User: The target is the flagellar assembly factor FliW from Bacillales: MKIQSTILGQVEASESEILTFEKGLPGFENENNFILLSIEGNEVYQILQSIHSKEIGFVTANPYLFTSDYTFHLDESTVETLNIESEEDIIALAIVTVKEPFNTSTVNLKAPVIINTTSKKAKQCILENTDYPIRYAIDAQLQKDKG
The starting design is a 94-residue minibinder: GRYYEISDDGQIEIYDEINGSELEISVLVNDNGDMFISVEFFPEKEDEELYKEYSERVKEYREFLKEELKKRPDVLEKNKKNMRRLLKYLLKRR

Computed backbone of the complex, before any changes:
Amino acid sequence: MKIQSTILGQVEASESEILTFEKGLPGFENENNFILLSIEGNEVYQILQSIHSKEIGFVTANPYLFTSDYTFHLDESTVETLNIESEEDIIALAIVTVKEPFNTSTVNLKAPVIINTTSKKAKQCILENTDYPIRYAIDAQLQKDKG
Amino acid sequence: GRYYEISDDGQIEIYDEINGSELEISVLVNDNGDMFISVEFFPEKEDEELYKEYSERVKEYREFLKEELKKRPDVLEKNKKNMRRLLKYLLKRR
């Protein structure tokens, strides 16, 4: 299928990779279907793109790149909503708050997007029992990525 | 309180607060005039009614920004340059 993204333009994607956000995302309650788009040559950032609205998307990153001991517990309602049967099926993405210049951007480590890779269900969760920052500076960790 | 900034350097951001929970919206526009809209909100816990209010506010701000950008082509052109820098960083840094 062809997906339209303001960031990436037109991209080809498999319907099997569509992620279902049953209640959407906060601020976008009627956007229920997203796809995680890789950026060629970039292992740090991805685009979480609405398949319905080309202008709605998020720059995301693996939170482990910013804190290597990143960990969380999901409550029972989230486990049920996402149909989680194994911890091996779970990935977490941190949403980037994009700033200019980009090195002043932050990632939200407190409210990751949790994806069940088997059920293809996803939800933005708030890690209430953690002290993770809502605005963690990306440049503190990306210094390690300089070649 | 509600606060927004459309700045001479092309930054287009809205800051708002609903019941103590922050809402931040940022916009980048590509060379074709297509908007990329990023929304962050920071509630202390999941709250279905608060999420509903966020969605309504985001709809209002999207319409507001479309109209404001028509009034400020100078800001729009700088914003497009910011978008090109973002794409260069994401697509060509490797």
């Amino acid at each position: 299928m062809k997906i339209q993204s303001t960031i990436l333009g037109q991209v080809e994607a498999s319907e099997s990779e569509i992620l279902t956000f049953e209640k959407g995302l906060p601020g976008f309650e009627n956007e229920n279907n997203f796809i995680l788009l890789s950026i060629e040559g970039n292992e740090v950032y991805q685009i979480l793109q609405s398949i319905h609205s080309k202008e709605i998307g998020f720059v995301t990153a693996n939170p482990y790149l910013f804190t290597s001991d990143y960990t969380f517990h999901l409550d029972e309602s989230t486990v049920e909503t996402l149909n989680i049967e194994s911890e091996e099926d779970i990935i977490a993405l941190a949403i980037v708050t994009v700033k200019e210049p980009f090195n002043t951007s932050t990632v939200n480590l407190k409210a990751p997007v949790i994806i069940n890779t088997t059920s293809k269900k996803a939800k933005q969760c708030i890690l209430e029992n953690t002290d993770y920052p809502i605005r963690y500076a990306i440049d503190a960790q990306l210094q390690k990525d300089k070649g | 309180g509600r606060y927004y900034e459309i700045s001479d350097d092309g930054q287009i951001e809205i800051y708002d607060e609903i019941n103590g929970s922050e809402l931040e919206i940022s916009v980048l526009v590509n060379d074709n005039g297509d908007m990329f809209i990023s929304v962050e909100f920071f509630p202390e816990k999941e709250d279905e009614e608060l999420y509903k209010e966020y969605s309504e506010r985001v709809k209002e701000y999207r319409e507001f920004l479309k109209e404001e950008l028509k009034k400020r082509p100078d800001v729009l052109e700088k914003n497009k340059k910011n978008m090109r820098r973002l794409l260069k960083y994401l697509l060509k840094r490797r």
Where do they meet?

Model: The binder's fourth strand makes a backbone hydrogen bond with FliW's E55, and its side chains reach target I7, P26 and F28. Its first helix lies against target G27 to E29, and its second against Y45, V98 and F102. All structures and outcomes here are computed, so experiments might show different effects on binding.

User: What does K66R do? The binder's K66, in the first helix, has no lasting target contact.

Model: The mutant scores level with the starting design, which remains the template for further swaps. Arginine forms a salt bridge with target E55, but binder R62 already pairs with that acid, so it may add little.

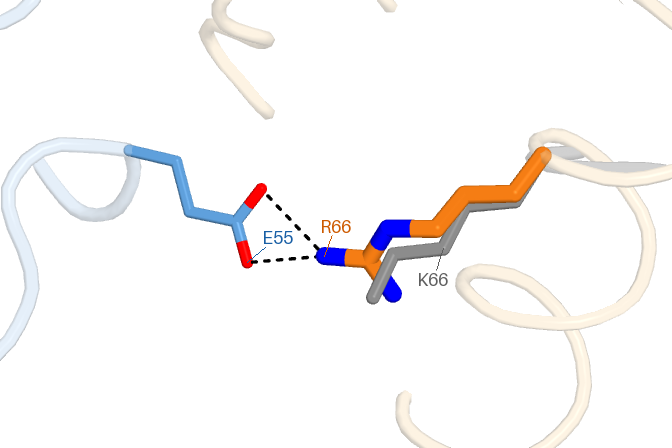
K66R beside target E55, with the old side chain gray, the new one orange and target residues blue. These views use one predicted model apiece and draw its polar contacts as dashes; some don't hold up in repeat predictions, and the text doesn't count them.

User: And E13D/F36M/M83I/L87R? Binder E13 pairs with target K99, F36 rests against T6, I7 and G57 to V59, and M83 and L87 touch I7.

Model: It scores below the template. D13 keeps its pairing, but M36 loses target F58 and V59, I83 only grazes I7, and R87 bonds to I7's backbone. Thinner hydrophobic cover may be the cost, though no swap can be singled out.

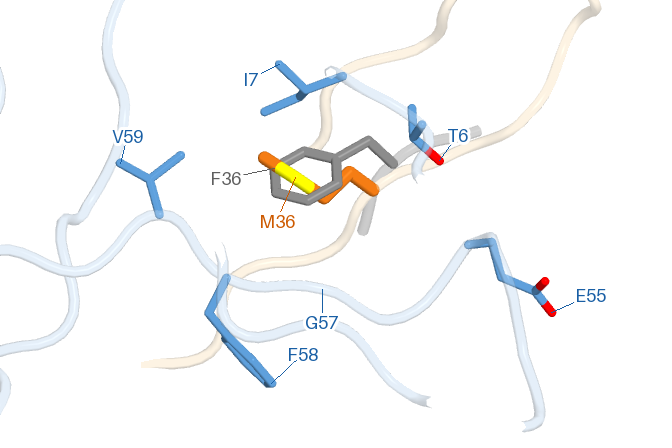
F36M with target T6, I7, G57, F58 and V59.

User: L91, on the binder's second helix, skims target L8, I39 and E40. What about L91F?

Model: The two score alike, so leucine stays. The ring settles against target L8 and I39, without a predicted benefit.

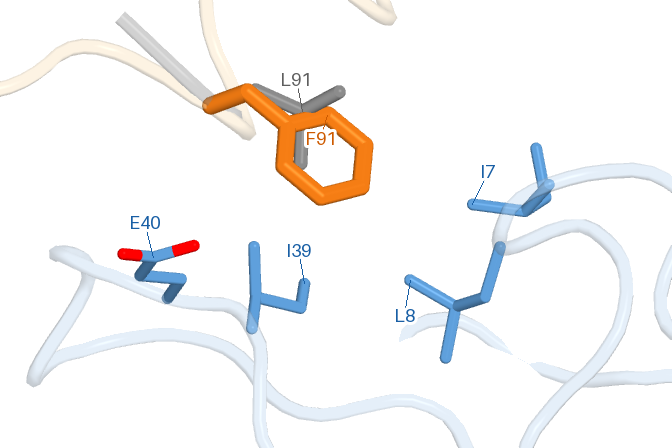
L91F near target L8, I39 and E40.

User: How does M35Y fare? On the binder's fourth strand, M35 bonds to target T6 through its backbone.

Model: This mutant scores above the template and replaces it. Tyrosine keeps that bond and lays its ring against target E55, which now also pairs with binder K66. The added surface plausibly outweighs lost salt bridges to target K99 and R135.

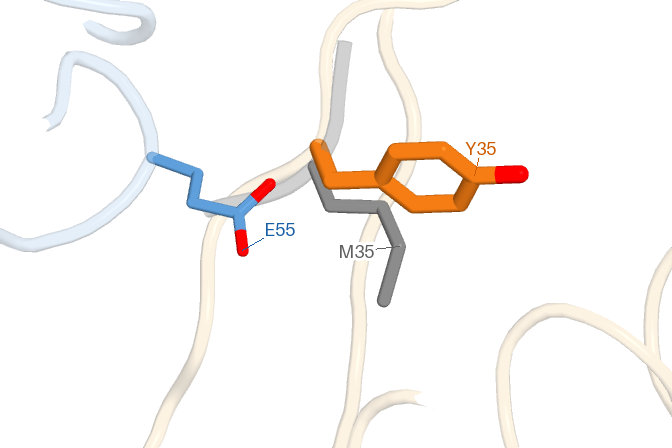
M35Y beside target E55.

User: What about S55R? The binder's S55 nestles against target G27 and E29 and bonds to the backbone of F28 and E29.

Model: It scores even with the template and is not kept. Arginine retains only the G27 contact, so serine's hydrogen bonds seem dispensable here.

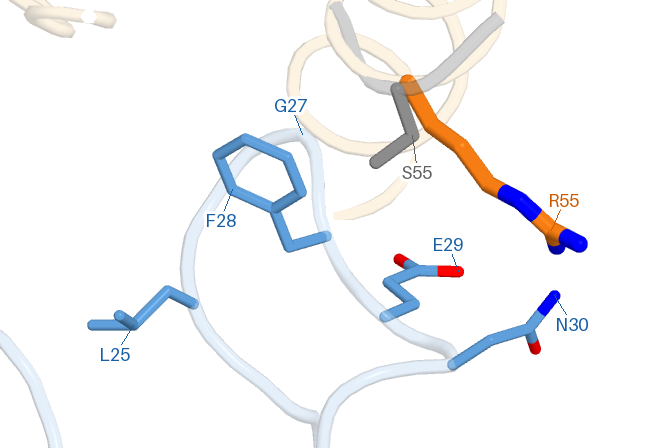
S55R along target G27, F28 and E29.

User: And F42R/S55K/R85W/L86K? Besides S55, this changes binder F42, against target I134 and R135; R85, paired with E100; and L86, against V98 and F102.

Model: The mutant scores far below the template, and the prediction cannot place it reliably. Lysine in L86's hydrophobic setting is one suspect, but the cause is unresolved.

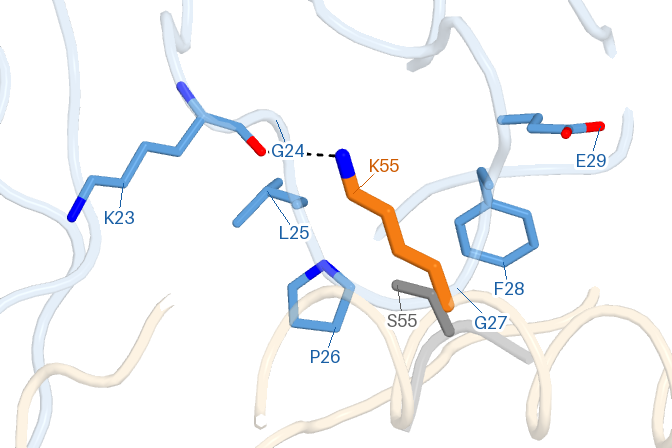
S55K with the target stretch from K23 to E29.

User: E46, in a binder loop, pairs with target K123 and leans on I126. What does E46D do?

Model: It scores below the template. Aspartate keeps the salt bridge but loses I126, suggesting that glutamate's extra carbon matters alongside its charge.

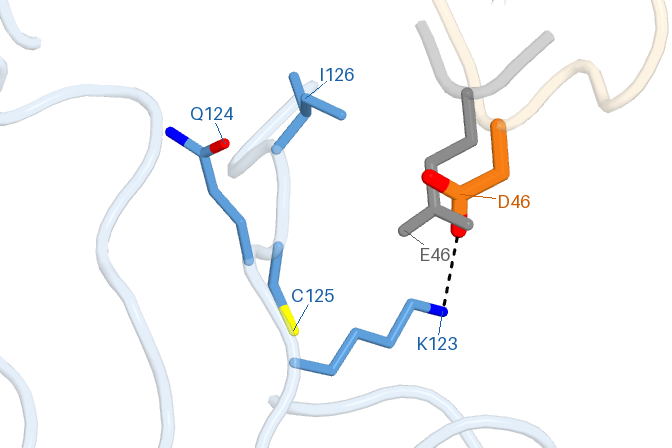
E46D near target K123 and I126.

User: What about E13Q/D34E/M83S/L91R? Binder E13 now has no lasting contact, D34 touches target T6 and pairs with K54, and M83 and L91 brush the area around I7.

Model: Together they score far below the template. Q13 grazes target K99, E34 keeps K54 but loses T6, S83 has no stable partner, and R91 skims L8 and I39. Polar side chains may suit this hydrophobic patch poorly.

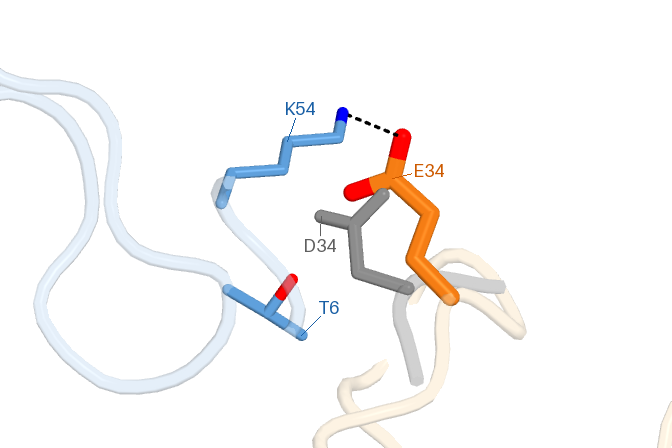
D34E with target T6 and K54.

User: And V39T/K45W/S55A/L90A? Binder V39 touches target F28, K45 grazes I126 and E128, S55 holds the G27 to E29 loop, and L90 meets N42, Y45 and V59.

Model: This one scores far below the template, with no dependable placement. Losing hydrophobic surface at binder positions 39 and 90 could contribute, but there are no trustworthy contacts to check.

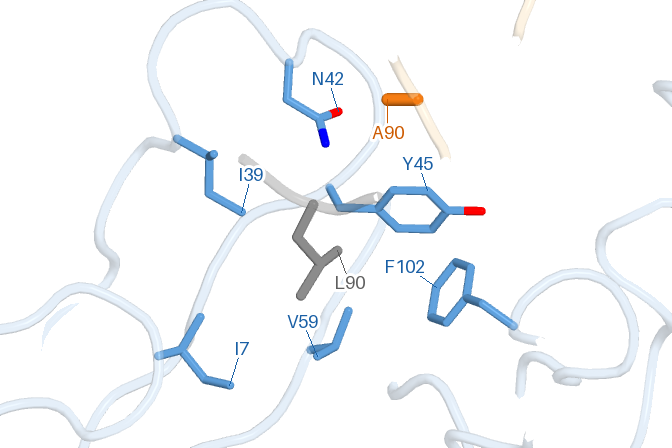
L90A laid onto the earlier design's pose, among target I39, N42, Y45 and V59.

User: What happens with F42L, at the binder strand position facing target I134 and R135?

Model: The mutant scores below the template. Leucine keeps I134 but loses R135, perhaps because an aromatic face suits arginine better.

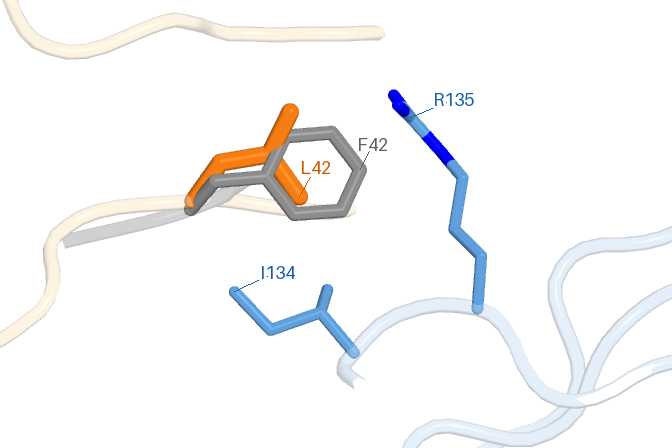
F42L beside target I134 and R135.

User: And D34S/F42Y/Y54H/L90M? Binder D34 pairs with target K54, F42 meets I134 and R135, Y54 brushes G27, and L90 touches Y45 and V59.

Model: It scores far below the template. S34 loses the salt bridge, Y42 trades target R135 for K110, H54 has no lasting contact, and M90 trades V59 for I39. The binder shifts and loses its backbone bonds to target T6 and E55, which probably hurts.

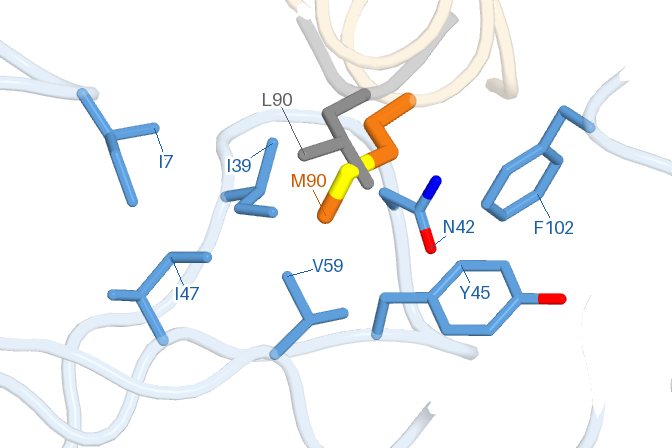
L90M among target I39, N42, Y45 and V59.

User: What about Y35M/S55E/L76K/M83F? Binder Y35 lies against target E55, S55 against G27 and E29, L76 has no stable contact, and M83 grazes T6 and I7.

Model: The combination scores far below the template. F83 meets target I7 and K76 stays free, but M35 gives up the tyrosine's contact. The new glutamate bonds to target N30 yet sits near E29, so repulsion may add to the cost.

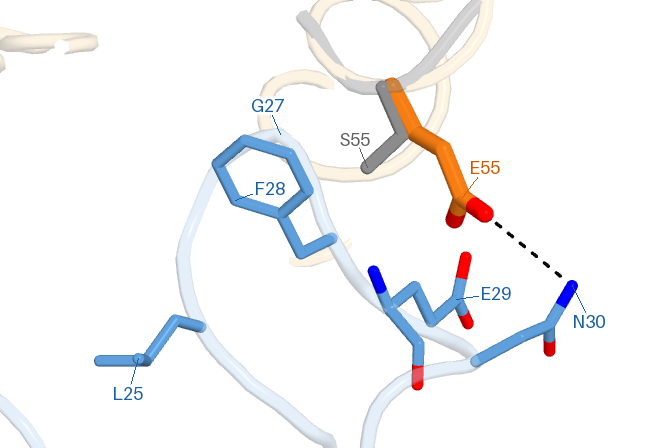
S55E near target G27, E29 and N30.

User: Binder I37 meets target E55 with its side chain and a backbone-to-backbone bond. How does I37R do?

Model: It scores below the template. Despite its opposite charge, arginine only skims target E55, and the backbone bond disappears. Branched isoleucine likely holds the strand in place better.

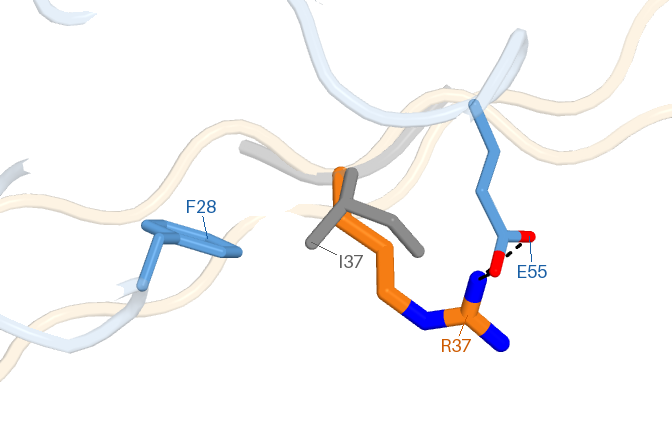
I37R with target F28 and E55.

User: And Y35M/I37L/N79Q/L86F? Binder Y35 and I37 bond to target T6 and E55 respectively, N79 has no lasting contact, and L86 touches V98 and F102.

Model: This mutant scores below the template. Q79 stays free and F86 gains target I7 and V59, but both backbone bonds vanish. The loosened strand may outweigh the extra packing.

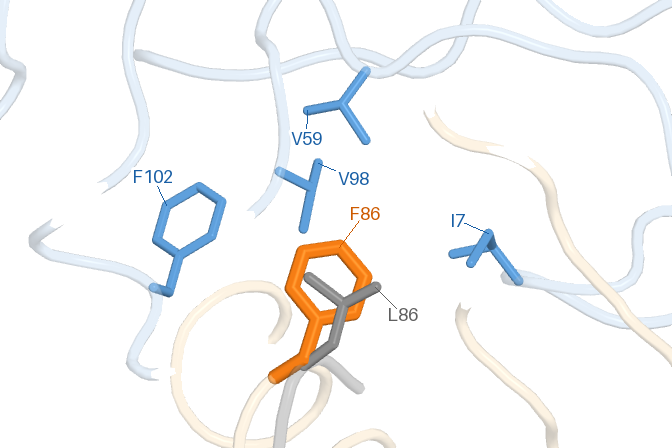
L86F among target I7, V59, V98 and F102.

User: What about F36L? Binder F36 currently rests against target T6, I7 and G57.

Model: It scores below the template. Leucine touches the same residues, so its contacts do not explain the drop.

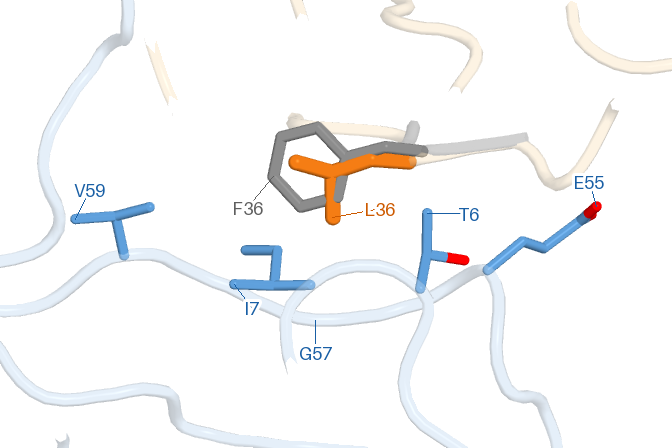
F36L with target T6, I7 and G57.

User: And Q11E/F36L/F42S/P43F? Binder Q11 brushes target E100, F36 meets T6, I7 and G57, F42 meets I134 and R135, and the loop residue P43 touches I126.

Model: It scores above the template and takes its place. E11 still brushes target E100, L36 keeps only I7, and S42 grazes I134. F43 spans target P26 and I126, while binder E40 now leans on R135. The new ring may compensate for those removed, but no mutant isolates it. F36L, unfavorable alone, is tolerated in this company.

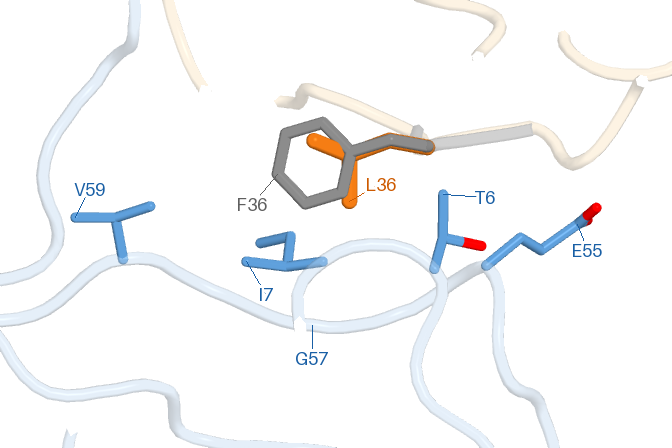
F36L near target T6, I7 and G57.

User: Y89, on the binder's second helix, touches target Y45 and F102. What does Y89H do?

Model: It scores on a par with the template, so tyrosine stays. Histidine keeps only F102, and new contacts from binder L36 to target T6 and binder K92 to target G41 may offset the loss.

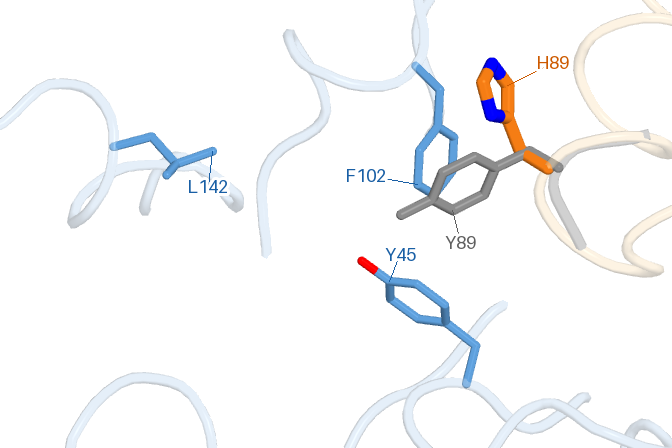
Y89H beside target Y45 and F102.

User: Which design is best overall?

Model: The one carrying Q11E/M35Y/F36L/F42S/P43F, which scores far above the start and has a confidently predicted interface: GRYYEISDDGEIEIYDEINGSELEISVLVNDNGDYLISVEFSFEKEDEELYKEYSERVKEYREFLKEELKKRPDVLEKNKKNMRRLLKYLLKRR

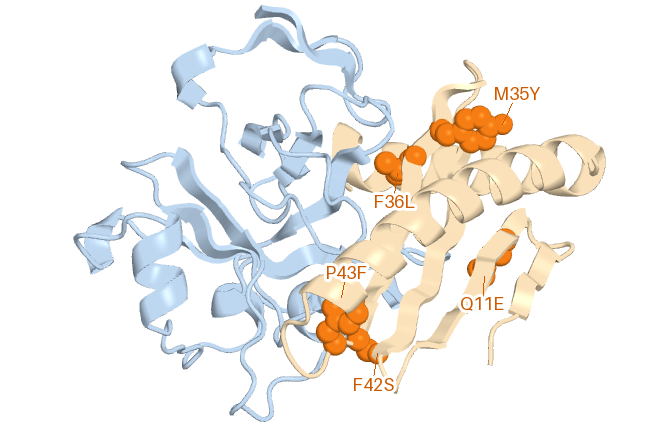
The final complex, with the target pale blue, the binder pale orange and side chains that differ from the start as orange spheres.

User: So what does FliW want from a binder?

Model: The predictions favor a fourth strand held by backbone bonds to target T6 and E55, with tyrosine at binder position 35 and isoleucine at 37. Binder V39, F41 and F43 offer hydrophobic side chains to the target's P26 to F28 loop, while L36, L86, L87 and L90 cover target I7, V98, F102 and Y45. Acids suit target K54 and K123, with binder position 46 preferring glutamate's reach.

They disfavor arginine at binder position 37, and leucine at 36 or 42 as a lone swap. Mutants with several swaps also suggest avoiding polar residues on the second helix's hydrophobic face and an acid beside target E29.